A tyrosine stands out from a helix on our target, a metal-sulfur cluster assembly factor from Bacteroidota. Beside it runs a largely hydrophobic loop, and a neighbouring helix offers threonines, an alanine and an arginine.

The target sequence: METKAPDTLERVLETLKYIIDPEIGINIVDLGLVYKVTAEEERIYIELTLTTKGCPMSGTITTATQQILKRMFPTHGIEVELVWWPMWSPELITDEGRRQLDKM

Our starting minibinder, 90 residues long: SDVFSADMRRMMEWTERMLRRAEESGDEEVYEDALLSVFVQLRAFYEDGLMSDEMEEYAEEVARDYGFPGLFDDEDFDRYVDRFFERRSR

The predicted pose of the binder on its target:
């Protein structure tokens, strides 16, 4: 058996790529909205930010994140927190995020 | 209410853009990934109480047209997500 298995952190980040910012249309990982992921034996803690504070549509990102992680990690407590510092900037967009924006 | 909100219009535009790009890719896996992303986001709108009657009608129509009439049923939604990731596990 291959001794390498995807660690929980890697699995969380891959799962979060299914969560799309409804304003921009790019996944939250590639937009640089995921500030922190802590993966413990029974707990997953996520810090997210948004591109614009106070947008109701973007608030659904927290709900969507909780929903999908709860299904993928049913034995973990899932905690998702919105944070506003440091302020998000376009510099946080990944190379893949930029590639997708160029296709838009 | 019979007036679409700005949020409704942005949601519709995003949804249609996602699905159009997936269809144009010619890649079944990309297409299925886009469906998951759309359904998760529409469901999150529903869960957050952000859907007007018009938004719900639109979301149900999209889900039905793309093969998932159970979008707003808790058990059906959970099962959809579970089955998606089960098919993708290696």
């Amino acid at each position: 058996m291959e001794t390498k298995a995807p660690d929980t952190l890697e699995r969380v980040l891959e799962t979060l790529k299914y969560i799309i910012d409804p304003e921009i249309g790019i996944n939250i990982v590639d937009l640089g909205l995921v500030y922190k992921v802590t993966a413990e034996e029974e707990r997953i803690y996520i810090e997210l930010t948004l591109t614009t504070k106070g947008c109701p549509m973007s608030g659904t990102i927290t709900t969507a994140t909780q929903q999908i992680l709860k299904r993928m990690f049913p034995t973990h407590g899932i905690e998702v927190e919105l944070v506003w510092w440091p302020m998000w900037s376009p510099e946080l967009i990944t190379d893949e995020g930029r590639r997708q924006l160029d296709k838009m | 209410s019979d007036v679409f909100s700005a949020d409704m219009r942005r949601m519709m535009e995003w949804t249609e853009r996602m699905l159009r790009r997936a269809e144009e890719s010619g890649d079944e896996e990309v297409y299925e990934d886009a469906l998951l992303s759309v359904f998760v986001q529409l469901r999150a709108f529903y869960e957050d109480g952000l859907m007007s009657d018009e938004m719900e009608e639109y979301a149900e129509e999209v889900a039905r047209d793309y093969g998932f009439p159970g979008l707003f049923d808790d058990e059906d939604f959970d099962r959809y997500v579970d089955r998606f990731f089960e098919r993708r596990s290696r």

Every structure and effect here is computed, not measured.

At the start, binder residues D33, L36, F84 and F85 surround that tyrosine, target Y18. The binder's first helix reaches target I20 and M57, its second crosses target T60 and A64, and its fourth meets target R71. Each variant is made from the best design so far, the reference.

## The end of helix 2

Do E47D, D48L and F68L favour or disfavour binding? They are predicted to favour it. Binder D47 hydrogen-bonds to target Q67, which the glutamate only grazed. Binder L48 gives up a hydrogen bond to target T63 and lies against G59 and T60, while position 68 stays off the interface. No edit can take sole credit, and all three enter the new reference.

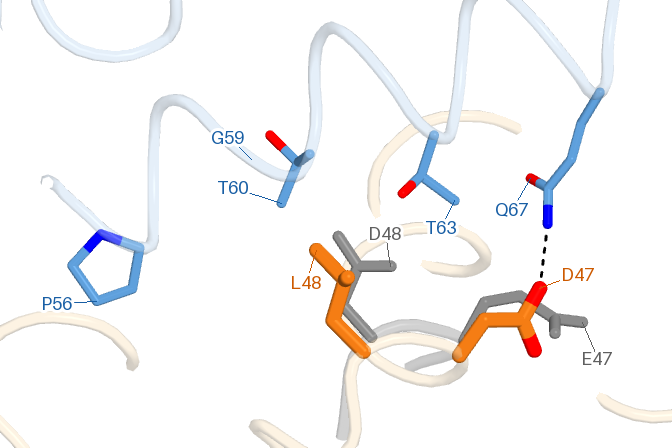
D48L and E47D near target G59, T60, T63 and Q67, with old side chains gray, new ones orange and target residues blue. In every panel, a dashed line is a polar contact in that particular model; the text goes by what most predictions agree on, which may be fewer bonds.

## Around the tyrosine

Do L36A, F77L and F84N strengthen or weaken binding? They are predicted to weaken it greatly. In the reference, binder L36 and F84 rest on target Y18, and binder F77 on target Q67. The variant has no reliable placement, so we can only infer that shrinking these side chains removes useful hydrophobic cover.

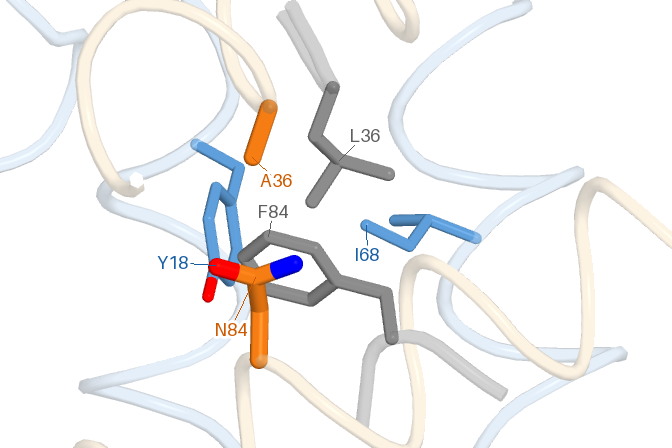
L36A and F84N beside target Y18 and I68.

## Two added acids

Should we prioritize R43E with F77D? No, predicted binding falls sharply. Binder R43 only skims target Q67, whereas E43 forms a salt bridge with target R71. But binder D77 loses the phenylalanine's contact with target Q67, and helix 1 loses contacts with target P22. The new charge pair apparently cannot compensate.

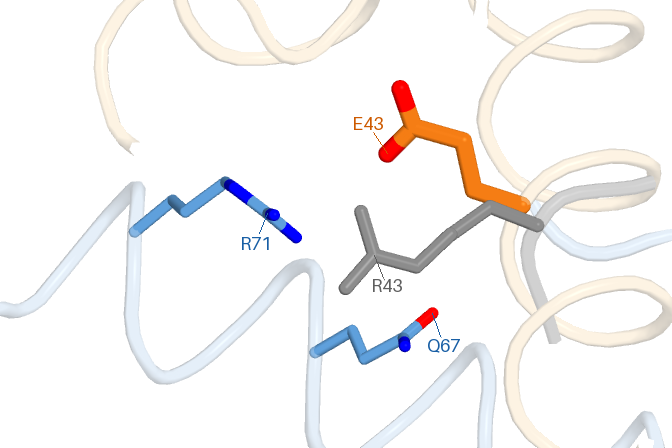
R43E with target Q67 and R71.

## A ring at position 44

Do A44F and L50V affect binding? They seem to: modelled binding weakens severely, leaving no trustworthy pose. Binder A44 normally fits against target T60, T63 and A64, and binder L50 against target P56. A ring may not fit where a methyl group sits, though the shorter valine could contribute.

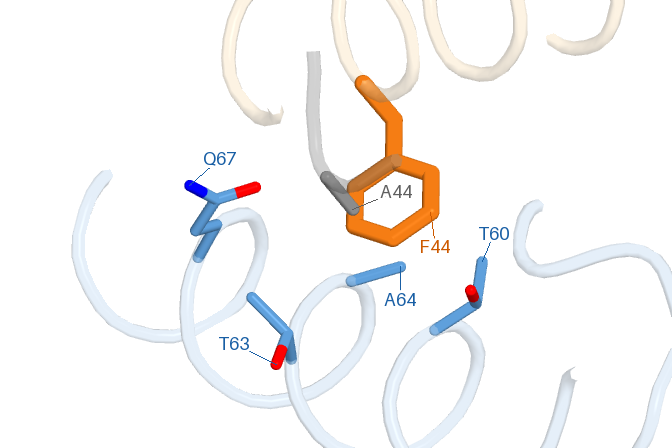
A44F facing target T60, T63, A64 and Q67.

## Aromatics and an amide

What happens with D33F, D82Q and F85Y? Predicted binding goes far down. Binder F33 extends its contact from target Y18 to K17 and I20, but binder Q82 loses the salt bridge to target R71. Binder Y85 leaves target Y18 and I68 and hydrogen-bonds to target R11, perhaps because its hydroxyl suits the hydrophobic patch poorly.

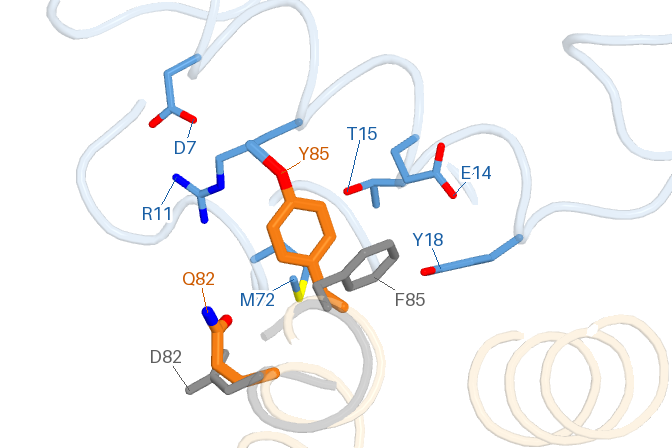
F85Y and D82Q near target R11, Y18 and M72, with the old binder laid onto the new pose.

## Serine 37 and arginine 43

Does S37E with R43K favour or disfavour binding? The prediction is that it disfavours it. Binder S37 hydrogen-bonds to the backbone of target Y18; glutamate lacks the hydroxyl and simply leans on target Y18 and I20. Binder position 43 hardly reaches target Q67 either way, making the serine's loss the likelier cause.

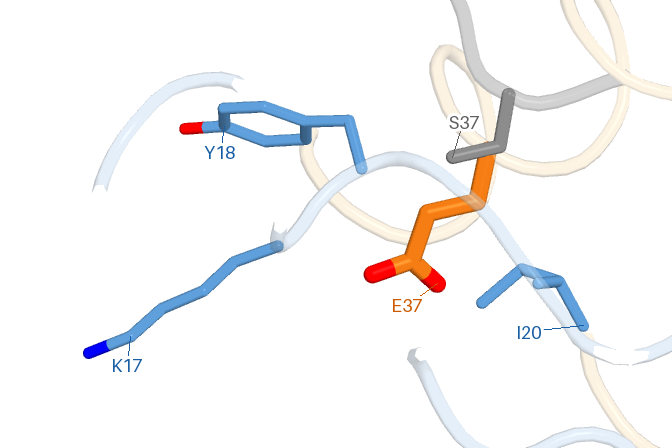
S37E beside target K17, Y18 and I20.

## Across two helices

Do D7L, W14N and D33R strengthen or weaken binding? They are expected to weaken it greatly. Binder R33 gains a salt bridge to target E14 and a hydrogen bond to Y18, while binder L7 trades target P56 for E23. Binder N14 meets target G25 instead of I20 and P22, plausibly sacrificing the tryptophan's broad nonpolar contact.

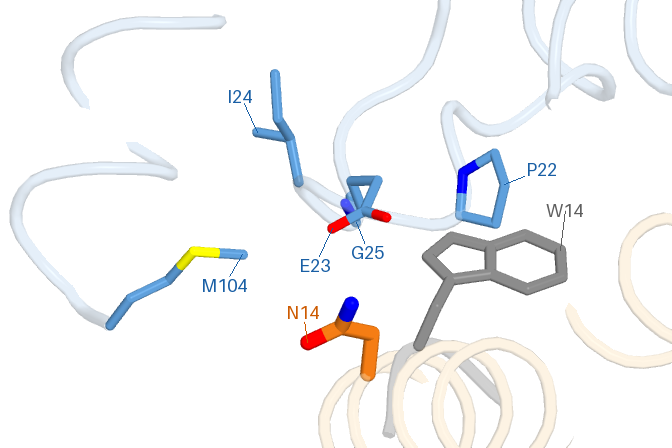
W14N near target P22, I24 and G25, with the old binder laid onto the new pose.

## Rings for charges

Should we put R10Y with D82F first in line? No, computed binding drops steeply. Binder Y10 hydrogen-bonds to the backbone of target P22 and sits closer to E23 and M57 than the arginine did. Binder F82, however, cannot keep the salt bridge to target R71. As with D82Q, losing that pair may be costly.

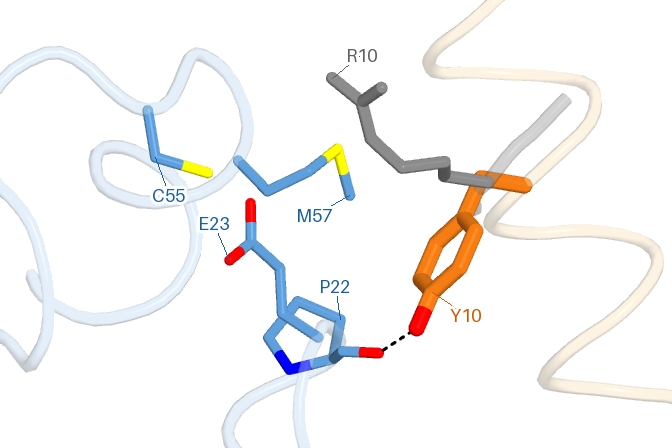
R10Y among target P22, E23, C55 and M57.

## Helices 1 and 4

Do D7E, M18I and F84N affect binding? Apparently so: predicted binding is much weaker. Binder E7 loses target P56, binder I18 meets target G25 instead of skimming I20, and binder N84 lets go of target Y18. Both variants containing F84N fare badly, suggesting that the ring matters, although neither isolates it.

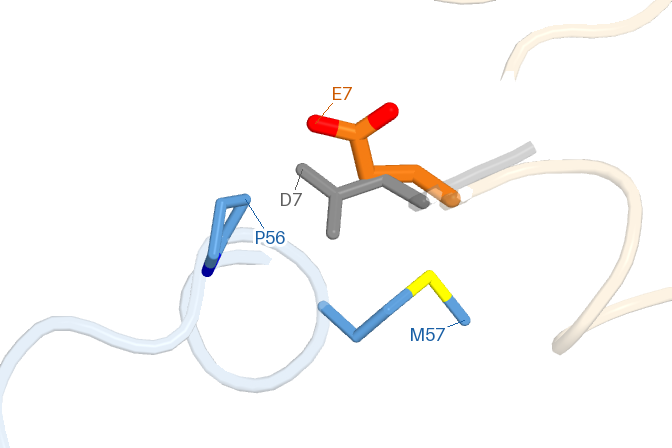
D7E beside target P56 and M57.

## Longer side chains on helix 2

What happens with S37R, A44I and D82Q? Binding is predicted to plunge, and no dependable pose emerges. The edits disturb a backbone hydrogen bond to target Y18, the close fit at target A64 and a salt bridge to target R71. Any could be responsible.

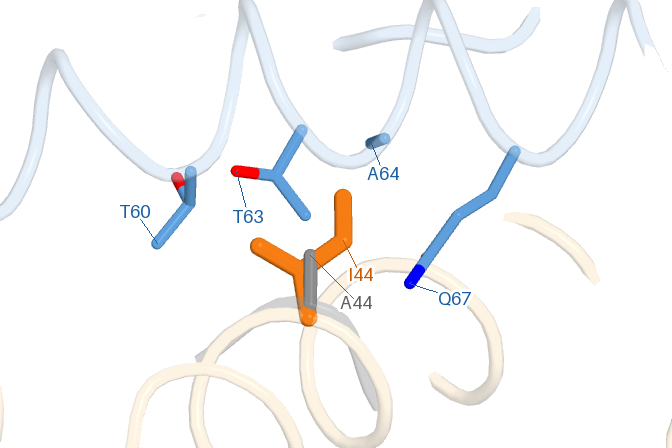
A44I near target T60, T63 and A64, with the variant laid onto the earlier design's pose.

## Positions 11 and 48

Does M11W with L48D favour or disfavour binding? Neither; predicted binding stays about the same, and we keep the reference. Binder W11 covers target P22 and M57 as methionine did, and binder D48 regains its hydrogen bond to target T63. Threonine offers both a methyl and a hydroxyl, which may let this patch accept leucine or aspartate, unless the two edits offset each other.

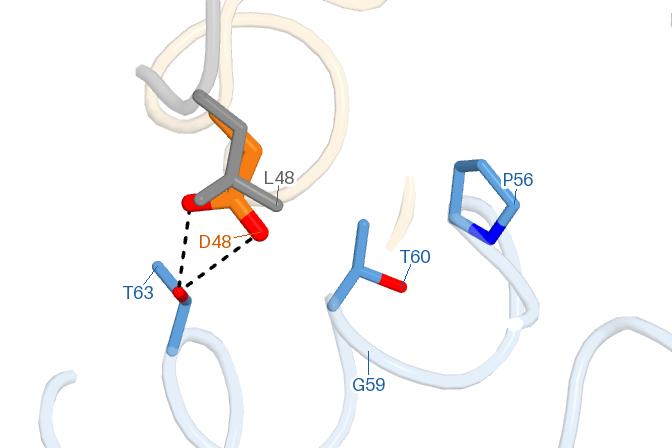
L48D near target P56, G59, T60 and T63.

## Facing the threonines

Do A44H and L48F strengthen or weaken binding? They are predicted to weaken it drastically, with no credible placement. Both put rings where the binder's alanine and leucine lie close against the target helix around T60. Crowding is a reasonable inference, but we have no new contacts to confirm it.

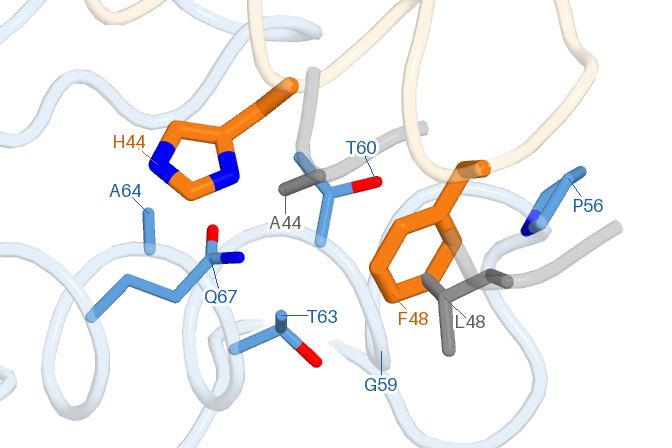
A44H and L48F facing target G59, T60, T63 and A64.

## Near both ends of the chain

Should we prioritize V3A, D7E and F85L? No, expected binding falls a long way. Binder position 3 has no lasting contact in either form. Binder E7 loses target P56 and approaches E23, where like charges may repel. Binder L85 keeps target M72 but loses Y18 and I68, which the larger phenylalanine also reached.

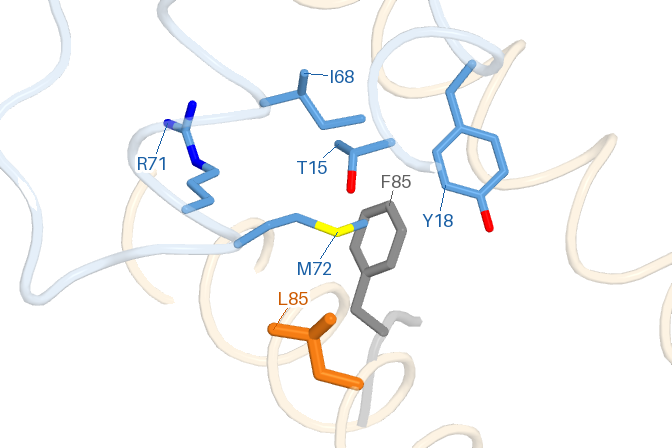
F85L among target Y18, I68, R71 and M72.

## Two branched side chains

Do A44V and F85I affect binding? It seems so: modelled binding weakens greatly, and the pose is uncertain. Valine may already crowd target A64, while isoleucine may not span target Y18, I68 and M72 as the ring does. We cannot separate these possibilities.

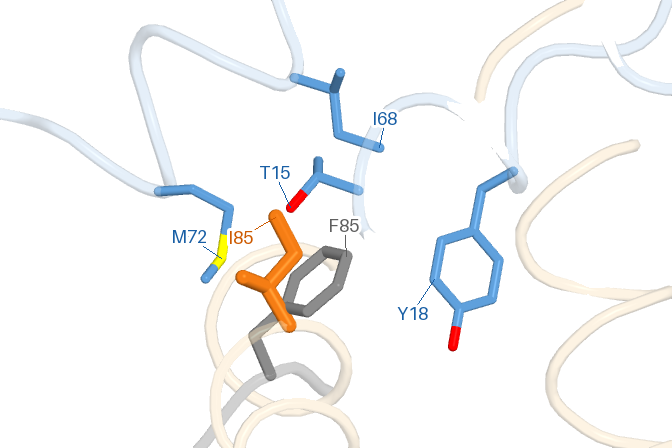
F85I near target Y18, I68 and M72, with the variant laid onto the earlier design's pose.

## Along helix 4

What happens with D74S, D78N and F85L? Predicted binding goes down. Binder position 74 stays clear of the target, and binder N78 touches target R71 without the former salt bridge. Binder L85 keeps target Y18 this time but again loses I68, and binder R88 loses its hydrogen bond to target Y18. A poorer fit around the tyrosine is one plausible reading.

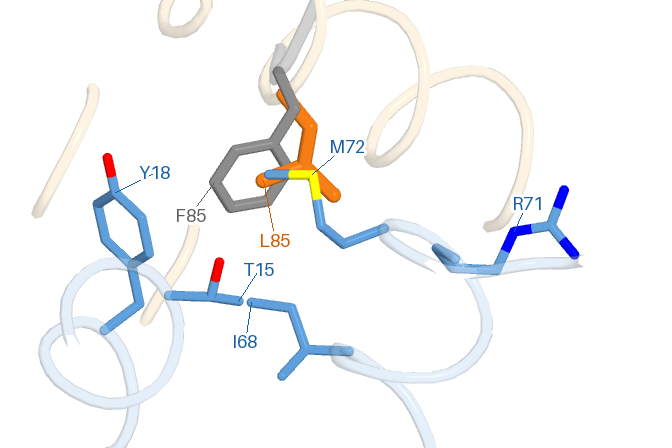
F85L beside target T15, Y18, I68, R71 and M72.

## Redistributing the rings

Do W14L, V81Y and F85M favour or disfavour binding? They are computed to disfavour it strongly. Binder Y81 adds target I68 to the valine's contact with R71, but binder M85 retains only target M72, and binder L14 leaves target I20 and P22 for G25. One new ring seemingly cannot replace the two removed.

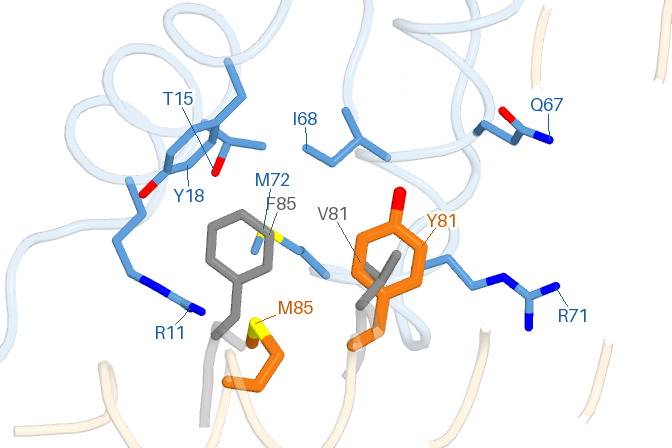
F85M and V81Y near target Y18, I68, R71 and M72.

## Aromatics on helix 1

Do M11Y and W14F strengthen or weaken binding? They are predicted to weaken it sharply. Binder Y11 keeps the methionine's partners, target P22 and M57, whereas binder F14 shifts from target I20 and P22 to G25. Every replacement of binder W14 shows this shift, suggesting that the loop suits tryptophan's larger surface.

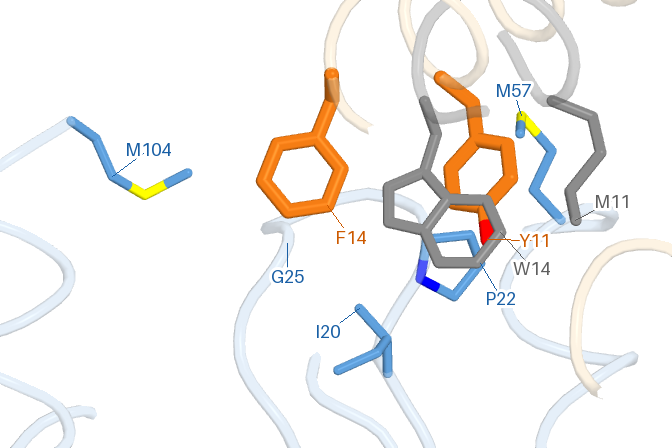
W14F and M11Y by target I20, P22, G25 and M57.

## Acids beside the tyrosine

Should we choose L36E with R88D to make? No, predicted binding falls heavily, with no convincing pose. In the reference, binder L36 rests on target Y18 and binder R88 hydrogen-bonds to it. Carboxylates are costly to bury and cannot donate hydrogen bonds, so they probably suit neither role.

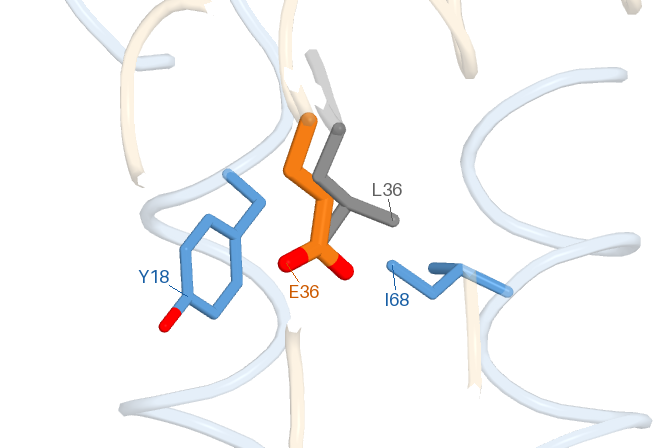
L36E beside target Y18 and I68.

## Two fewer acids

Do E54K and D78N affect binding? They seem to: predicted binding improves, and both edits join the reference. Binder position 54 makes no lasting contact before or after. Binder N78 stays against target R71 without its salt bridge, and binder A44 loses target T60. These contacts do not explain the gain, and D78N also appeared in a variant that fared worse.

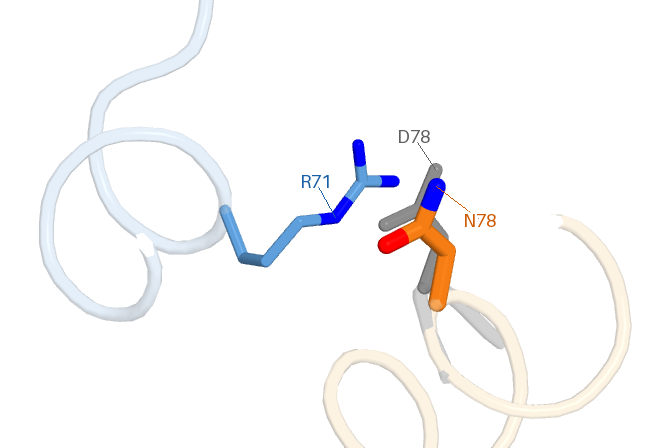
D78N beside target R71.

## What this target wants

That variant is the best overall. It carries E47D, D48L, E54K, F68L and D78N, and is predicted to bind far better than the start.

Its sequence: SDVFSADMRRMMEWTERMLRRAEESGDEEVYEDALLSVFVQLRAFYDLGLMSDKMEEYAEEVARDYGLPGLFDDEDFNRYVDRFFERRSR

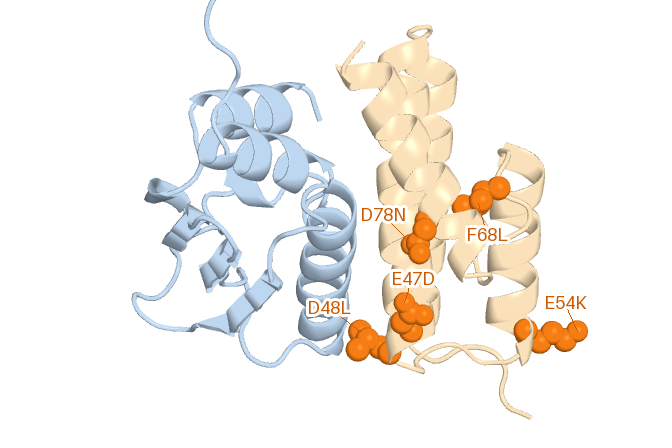
The final complex, with the target pale blue, the binder pale orange and side chains that differ from the start as orange spheres.

Because the edits come in groups, each preference is an inference. The predictions favour hydrophobic cover for target Y18 from binder L36, F84 and F85, with F85 also reaching target I68 and M72. They favour a small hydrogen-bonding serine at binder position 37, tryptophan at 14 against target I20 and P22, and alanine at 44, where the helices come close.

Among the polar contacts, they favour keeping binder D82 paired with target R71, while binder position 78 can be neutral. Binder D47 supplies a hydrogen bond to target Q67, and binder position 48 appears to accept leucine or aspartate. The predictions argue against enlarging binder A44, replacing the rings at 14, 84 and 85, or adding acids around target Y18, and a new contact elsewhere rarely seems to make up for those changes.